Substitutions in a minibinder against galactose-6-phosphate isomerase subunit LacA

The starting design was a helical, 90-residue minibinder that lay with its first three helices and nearby loops against the putative galactose-6-phosphate isomerase subunit LacA from Selenomonadales. All structures and outcomes here were computed, and none was measured in a laboratory.

Target sequence: MKVALAANDAGAELKESIQEYLTGKGYEIEDFSHEDIFTATENVVEAIQKQGITRGIVIDDYGVAPFMIAAKHHGIVCAPTYEDYTSSMTRRHNSTQIITLGAKVTAEDLSCRLAENFVKTEYDGGRHQIRIDMLNREL

Starting design: SFSFRGYSAAQLLNLATGTLEAARALAASPALSREELLAFLRLFRRYKVAEVRELEERIRNGDDSPETRRDLANAREYLAVIEELIAAAQ

The predicted pose of the binder on its target:
């Protein structure tokens, strides 16, 4: 399985740790990093949309900017991820294609575990239609 | 004013089911304007208020297990922190 991985300068050190960790687990990593977090994130979105890659991880200082960038692309489901339950549950329930991580938020060992949980978790039994009554009222 | 236009239902659900850590990261990040931050926090608040209300109604109707009580306590804690973050951002 190939994983799209990217960081800006703020996430670069953490990205290297995640790349080493996932490679050691047998995942193939394609690196789309760029000093500009907008460009790094757009590269990962393109990999998901056009290159048959199903898992993307984007890292900066807090994980918020890459979420905002990716989330506005049609057909892209992205989640900022900071703890174990969310990393596997977001993939299982929402078919999330991209997670974001914050190098200033989450320690190296936990970030590697979050990344592994995300990339190994499959969508449960088919497409889950999530009912969002409050969102319908807002939209 | 801020609008959720451009975010899919799945994106907003990912945030609404997010953890306290996600709310704190949103509040700490310089990537969001104050208006954007408040919009997301108010969305989280609405979901948590609805969850608290549902759990309270279940208890009133006799579904009063230790699990239901624990879920209610957790939802109330999350809501309290969301309200603190909203107040700090206003």
């Amino acid at each position: 399985m190939k994983v799209a991985l990217a960081a800006n300068d703020a996430g670069a050190e953490l990205k290297e740790s995640i790349q080493e960790y996932l490679t050691g687990k047998g995942y193939e990593i394609e690196d789309f990093s760029h000093e500009d977090i907008f460009t790094a994130t757009e590269n990962v979105v393109e990999a998901i949309q056009k290159q048959g890659i199903t898992r993307g991880i984007v890292i900066d200082d807090y994980g918020v900017a890459p979420f905002m960038i990716a989330a506005k692309h049609h057909g892209i489901v992205c989640a900022p991820t900071y703890e174990d339950y969310t990393s596997s549950m977001t993939r299982r329930h929402n078919s999330t294609q991209i997670i974001t991580l914050g190098a200033k938020v989450t320690a190296e060992d936990l970030s590697c575990r979050l990344a592994e949980n995300f990339v190994k978790t499959e969508y449960d039994g088919g497409r889950h239609q999530i009912r969002i009554d409050m969102l319908n009222r807002e939209l | 004013s801020f609008s959720f236009r451009g975010y899919s239902a799945a994106q907003l659900l990912n945030l609404a089911t997010g953890t306290l850590e996600a709310a704190r990261a949103l509040a700490a990040s310089p990537a969001l304007s104050r208006e954007e931050l408040l919009a997301f926090l108010r969305l989280f608040r609405r979901y948590k208020v609805a969850e608290v209300r549902e759990l309270e109604e279940r208890i009133r109707n006799g579904d009063d297990s230790p699990e239901t009580r624990r879920d209610l306590a957790n939802a109330r804690e999350y809501l309290a922190v969301i309200e603190e973050l909203i107040a700090a951002a206003q």

The binder's first helix sat beside a target strand, where its Gln11 and Asn14 hydrogen bonded to the backbone. The second helix covered target Tyr82, and the following loop reached target Tyr62, Val64, Ala65 and Met68. The third helix met the target's last helix around Met134 and Leu135.

1. Binder alanine 31, a loop residue resting on target Ala65, was changed to methionine. The predicted grip on the target loosened relative to the starting design. The variant could not be placed reliably, so no contacts were available to explain the loss.

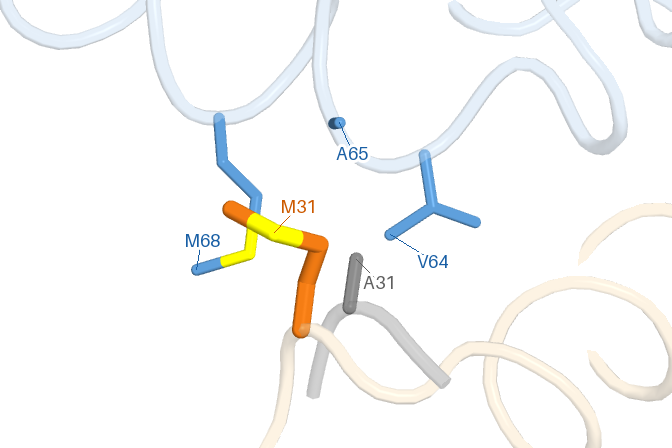
Alanine 31 to methionine near target Val64, Ala65 and Met68, with the old side chain gray, the new one orange and target residues blue. Only one of the repeated predictions is pictured each time, with dashes for its possible hydrogen bonds; the text counts only contacts that most of the models share.

2. Binder tyrosine 47, which lay against target Met134 and Leu135 from the third helix, was changed to phenylalanine. With this substitution, the target was predicted to be engaged about as well as by the starting design, which was retained. Phe47 kept the same partners, suggesting that the ring mattered more than its hydroxyl.

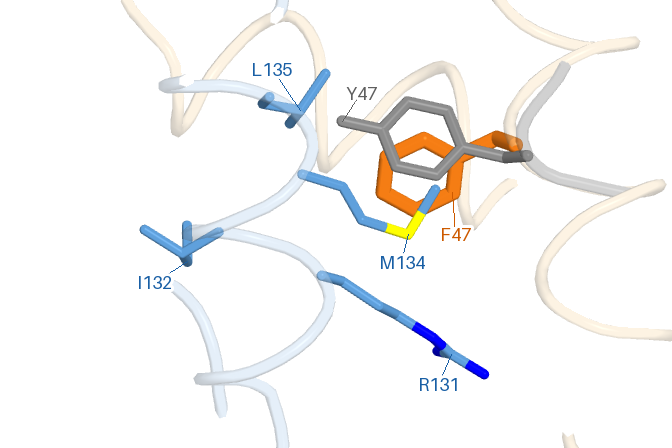
Tyrosine 47 to phenylalanine, with target Arg131, Ile132, Met134 and Leu135.

3. The next design changed the same tyrosine 47 to arginine. Versus the starting design, it was predicted to be a far weaker binder. No dependable pose emerged, but a flexible, charged side chain probably suited target Met134 and Leu135 much less than either aromatic ring had.

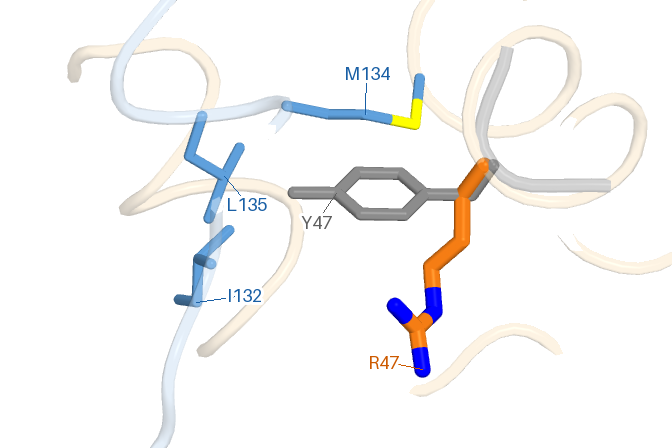
Tyrosine 47 to arginine, overlaid on the earlier pose beside target Ile132, Met134 and Leu135.

4. Two binder substitutions came together, glutamine 11 to aspartate and alanine 25 to lysine. Gln11 had hydrogen bonded to the backbone of target Ala71, Ile76 and Cys78, while Ala25 had touched target Tyr82. The modelled grip loosened greatly, and the binder's position became uncertain. Aspartate lacks the amide's hydrogen bond donor, and lysine may have crowded the tyrosine, but the effects could not be separated.

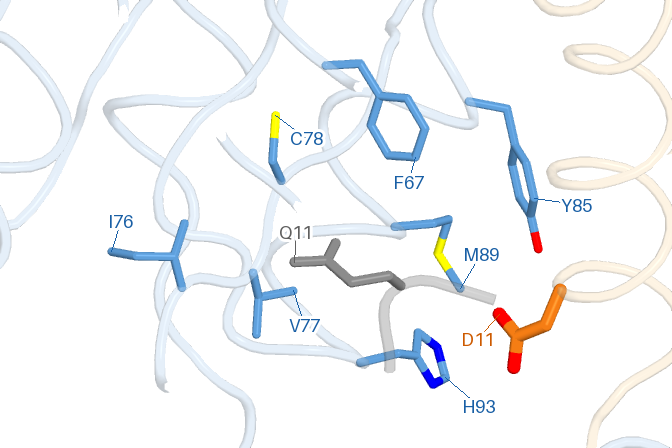
Glutamine 11 to aspartate, overlaid on the earlier pose near target Phe67, Ile76, Val77 and Cys78.

5. Binder alanine 50, in the third helix and only grazing target Met134, was changed to tyrosine. Predicted engagement was about as good as with the starting design, and the substitution was not kept. Tyr50 leaned on Met134 and binder Tyr47 gained a hydrogen bond to target Arg131, but these additions apparently contributed little.

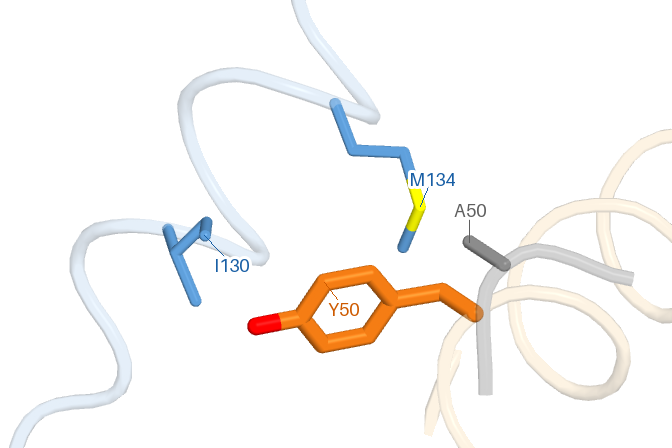
Alanine 50 to tyrosine, with target Ile130 and Met134.

6. Binder leucine 32, a loop residue nestled against target Val64 and Met68, was changed to proline. Compared with the starting design, the variant was expected to bind far more weakly. It had no trustworthy placement. Proline may have both withdrawn a hydrophobic contact and forced the loop into an unsuitable shape.

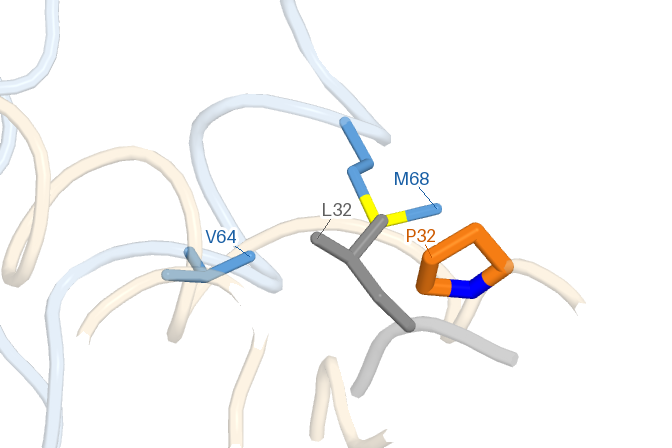
Leucine 32 to proline, overlaid on the earlier pose beside target Val64 and Met68.

7. Binder alanine 31, next to target Ala65, was changed to isoleucine. The computed grip loosened, and the starting design remained the best design so far. As with methionine, the pose was too uncertain to interpret, though extra hydrophobic bulk alone seemed insufficient here.

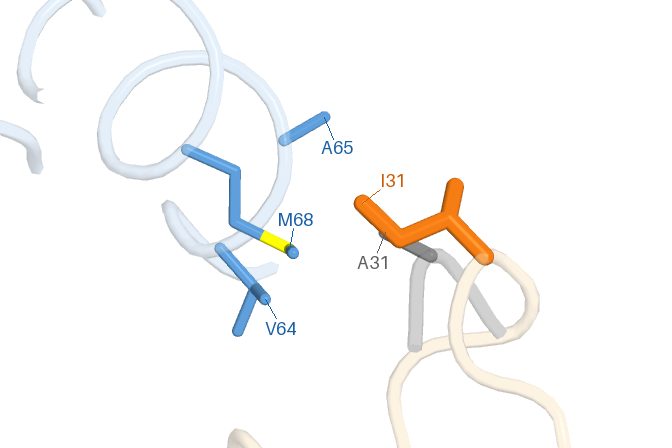
Alanine 31 to isoleucine, with target Val64, Ala65 and Met68.

8. Binder glutamine 11, which bonded to the target backbone and touched target Ala71 and Val77, was changed to asparagine. With Asn11 in place, the target was predicted to be engaged better, and this became the best design so far. The shorter amide kept the hydrogen bonds to target Ala71, Ile76 and Cys78 and also met Phe67. Binder Phe4 and Leu12 reached target Leu139, so the shorter side chain may have let the helix settle closer.

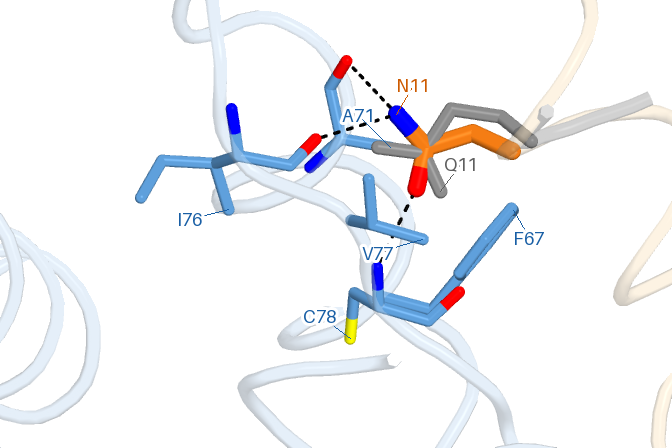
Glutamine 11 to asparagine, with target Phe67, Ala71, Ile76, Val77 and Cys78.

9. Binder aspartate 71, in the fourth helix and without a lasting target contact, was changed to methionine. Versus the best design so far, the variant was predicted to be about an equally good binder and was not carried forward. Met71 found no steady partner either, which probably explained the indifference.

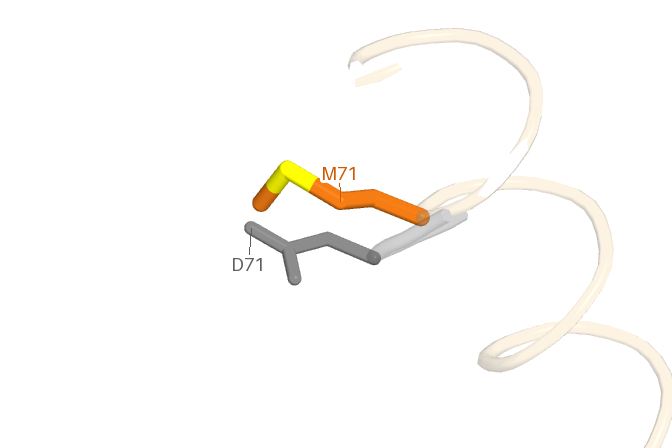
Aspartate 71 to methionine, with the old binder overlaid on the new pose and no target residue near enough to draw.

10. In the loop after the binder's second helix, serine 29 was changed to leucine and leucine 32 to histidine. Ser29 had touched target Tyr62 and Val64, and Leu32 had touched target Val64 and Met68. The predicted grip loosened sharply, leaving no reliable pose. Crowding at position 29 or a polar ring at position 32 could have been responsible.

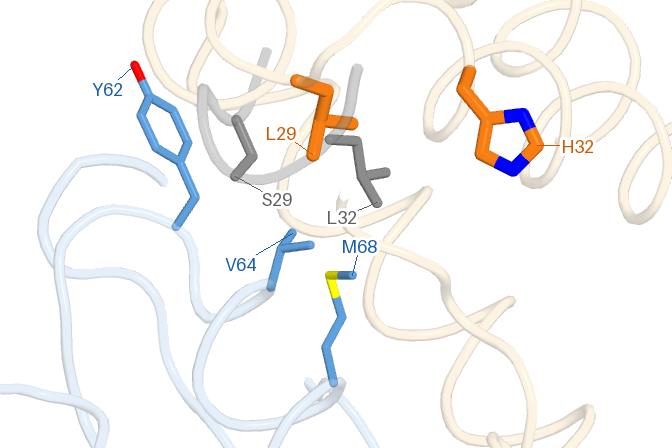
Serine 29 to leucine and leucine 32 to histidine, overlaid on the earlier pose with target Tyr62, Val64 and Met68.

11. Binder leucine 15 was changed to phenylalanine, along with alanine 31 to phenylalanine. Leu15 had rested on target Phe67 and Pro80, and Ala31 on target Val64 and Ala65. The target was modelled as better engaged than by the best design so far, and both substitutions were kept. Phe15 added target Met68 to its partners, Phe31 covered target Ala65, Met68 and Ile69, and binder Phe40 also reached Met68. An aromatic cluster around that methionine plausibly helped, although neither substitution could be credited alone.

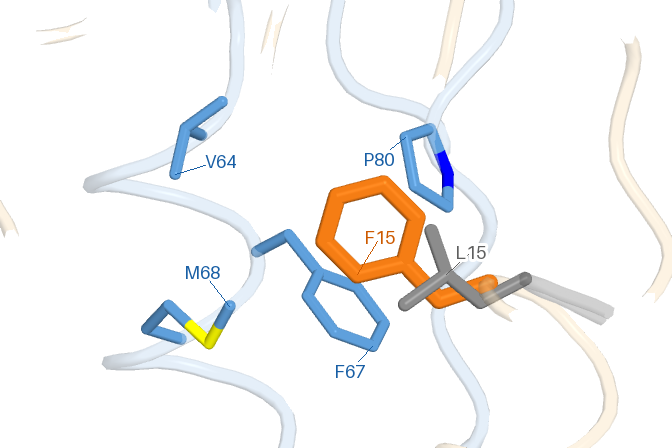
Leucine 15 to phenylalanine, with target Val64, Phe67, Met68 and Pro80.

12. Binder leucine 12, which touched target Leu139 from the first helix, was changed to phenylalanine. Against the best design so far, this was predicted to be the weaker binder. Phe12 still met Leu139, but binder Phe15 lost target Met68, hinting that the larger ring disturbed the neighboring packing.

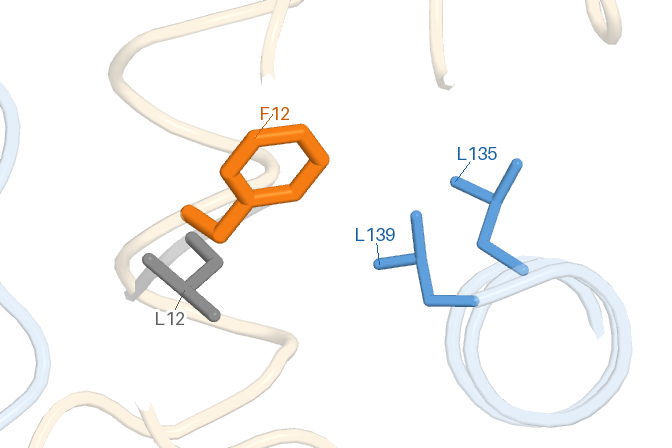
Leucine 12 to phenylalanine, with target Leu135 and Leu139.

13. Binder glutamate 21, in the second helix against target Tyr82 and Glu83, was changed to isoleucine. The computed grip tightened, and the substitution was carried forward. Ile21 kept both partners, while binder Phe15 gained target Val64 and binder Thr19 gained target Tyr85. Isoleucine probably relieved repulsion from Glu83 and offered Tyr82 a more hydrophobic surface.

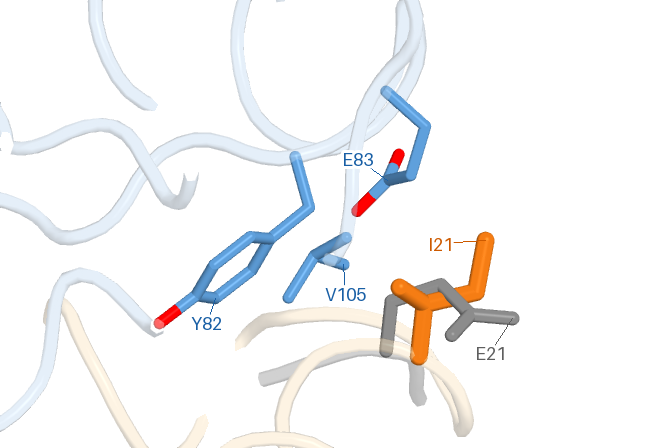
Glutamate 21 to isoleucine, with target Tyr82, Glu83 and Val105.

14. Binder asparagine 11, hydrogen bonded to the backbone of target Ala71, Ile76 and Cys78, was changed to phenylalanine. With Phe11 in place, predicted engagement was far worse than with the best design so far. The ring lay against target Phe67, Met68 and Ala71, but the hydrogen bonds were gone. Hydrophobic contact apparently could not compensate for leaving those backbone groups without their partner.

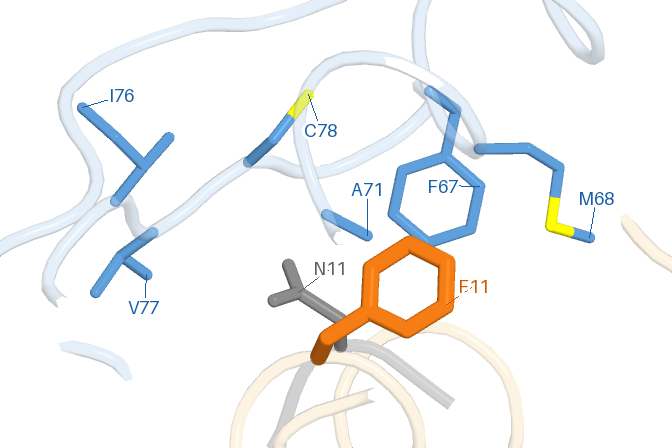
Asparagine 11 to phenylalanine, with target Phe67, Met68, Ala71, Ile76 and Cys78.

15. Binder threonine 19 was changed to serine, and phenylalanine 31 to glutamate. Thr19 had hydrogen bonded to target Glu83 and touched Tyr85, while Phe31 had covered target Phe38, Ala65, Met68 and Ile69. The variant was expected to bind more weakly than the best design so far. Ser19 kept the hydrogen bond but lost Tyr85, Glu31 retained only Ala65, and binder Phe40 left Met68. Lost nonpolar packing at either loop position could have caused the decline.

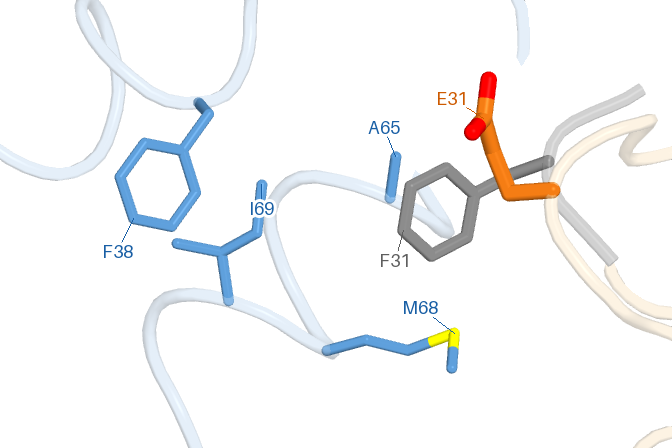
Phenylalanine 31 to glutamate, with target Phe38, Ala65, Met68 and Ile69.

16. Binder alanine 22 was changed to isoleucine, and arginine 46 to tyrosine. Ala22 had sat against target Tyr82 from the second helix, and Arg46 had just brushed target Glu138 from the third. The modelled grip loosened greatly. Ile22 still touched Tyr82 and Tyr46 rested on Glu138, while binder Phe15 lost target Val64. These contacts did not explain so large a drop, though isoleucine may have been too bulky for its site.

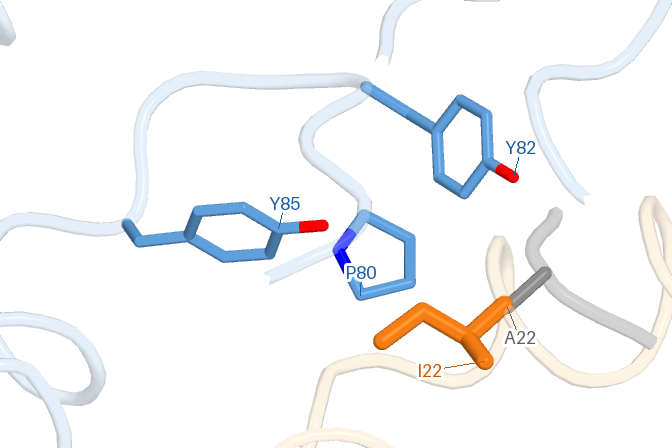
Alanine 22 to isoleucine, with target Pro80, Tyr82 and Tyr85.

17. Binder leucine 20, which began the second helix and had no persistent target contact, was changed to proline. The target was predicted to be engaged better, making this the best design so far. Pro20 also stayed off the target, but binder Phe2 gained contact with target Leu135 and Asn136, hydrogen bonding to the latter through its own backbone. Some contacts lapsed, including the bond from binder Asn11 to target Ala71. Proline often suits a helix's first turn, so the benefit was probably indirect.

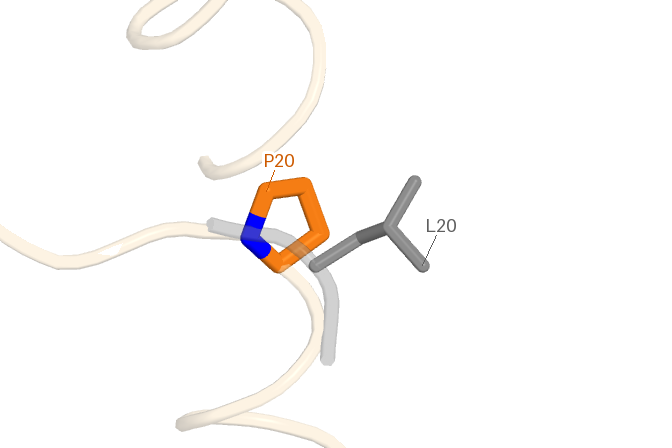
Leucine 20 to proline, with no target residue near enough to draw.

18. Binder phenylalanine 2, in the opening loop against target Leu135, Asn136 and Leu139, was changed to serine. Versus the best design so far, this was predicted to be the weaker binder. Ser2 made no lasting contact, and binder Ala10, Leu13 and Arg46 lost target Val77, Ile132 and Leu139, respectively. The ring seemed to have anchored this end of the binder.

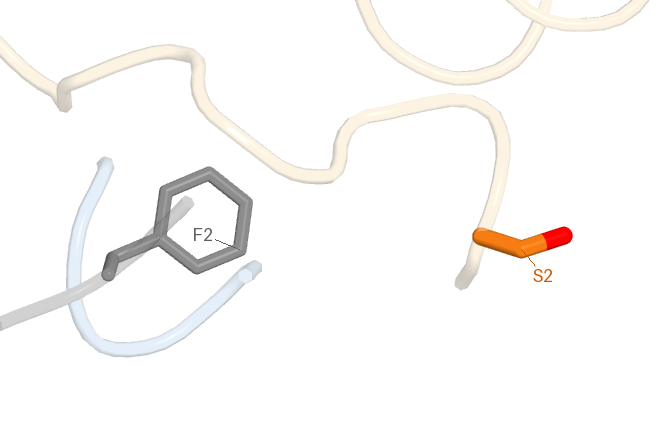
Phenylalanine 2 to serine, with the old binder overlaid on the new pose and no target residue near enough to draw.

19. Binder glycine 18, in the loop after the first helix and skimming target Tyr85 and Thr86, was changed to leucine. The predicted grip loosened. Leu18 reached target Pro80 and Thr86, but binder Phe2 lost its hold on target Leu135 and Asn136. Making room for a side chain may have altered the turn or tilted the binder.

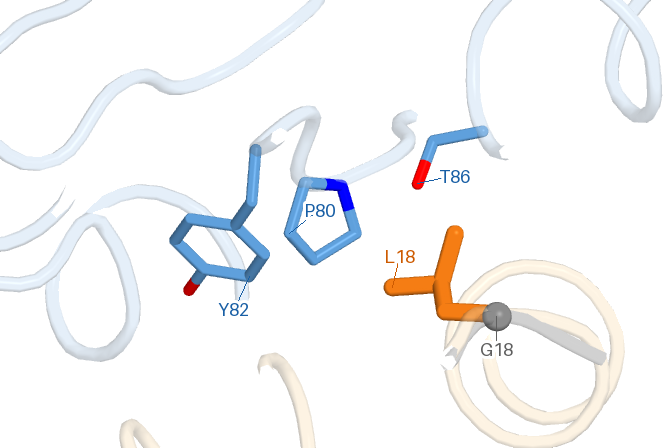
Glycine 18 to leucine, with target Pro80, Tyr82 and Thr86.

The best design overall was design 17, which had a confidently modelled interface and was predicted to bind far better than the start. It combined glutamine 11 to asparagine, leucine 15 to phenylalanine, leucine 20 to proline, glutamate 21 to isoleucine and alanine 31 to phenylalanine.

Final design: SFSFRGYSAANLLNFATGTPIAARALAASPFLSREELLAFLRLFRRYKVAEVRELEERIRNGDDSPETRRDLANAREYLAVIEELIAAAQ

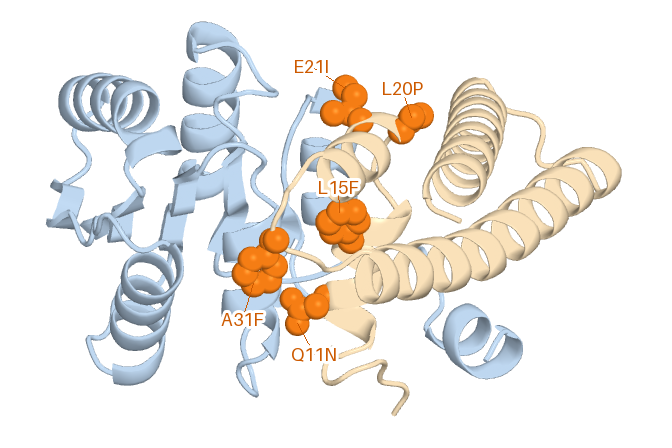
The whole final complex, with the target pale blue, the binder pale orange and side chains that differ from the start as orange spheres.

The predictions favored a polar anchor flanked by hydrophobic packing. The anchor was an amide at binder position 11, preferably asparagine, bonding to the backbone of target Ile76 and Cys78. Binder Asn14, which was never varied, added bonds to target Cys78, Asn94 and Thr96. The target patch around Phe67 and Met68 favored phenylalanines at binder positions 15 and 31, introduced as a pair, with leucine retained at 32. Target Tyr82 and Glu83 favored isoleucine over glutamate at binder position 21, and proline helped at 20. Around target Leu135, the predictions favored aromatic rings at binder positions 2 and 47.

They disfavored losing the amide at binder position 11, arginine at 47, proline at 32, methionine or isoleucine at 31, and added bulk at 12 or 18. Glutamate at 31, histidine at 32 and larger residues at 22, 25 and 29 were also suspect, though each was tried only alongside another substitution.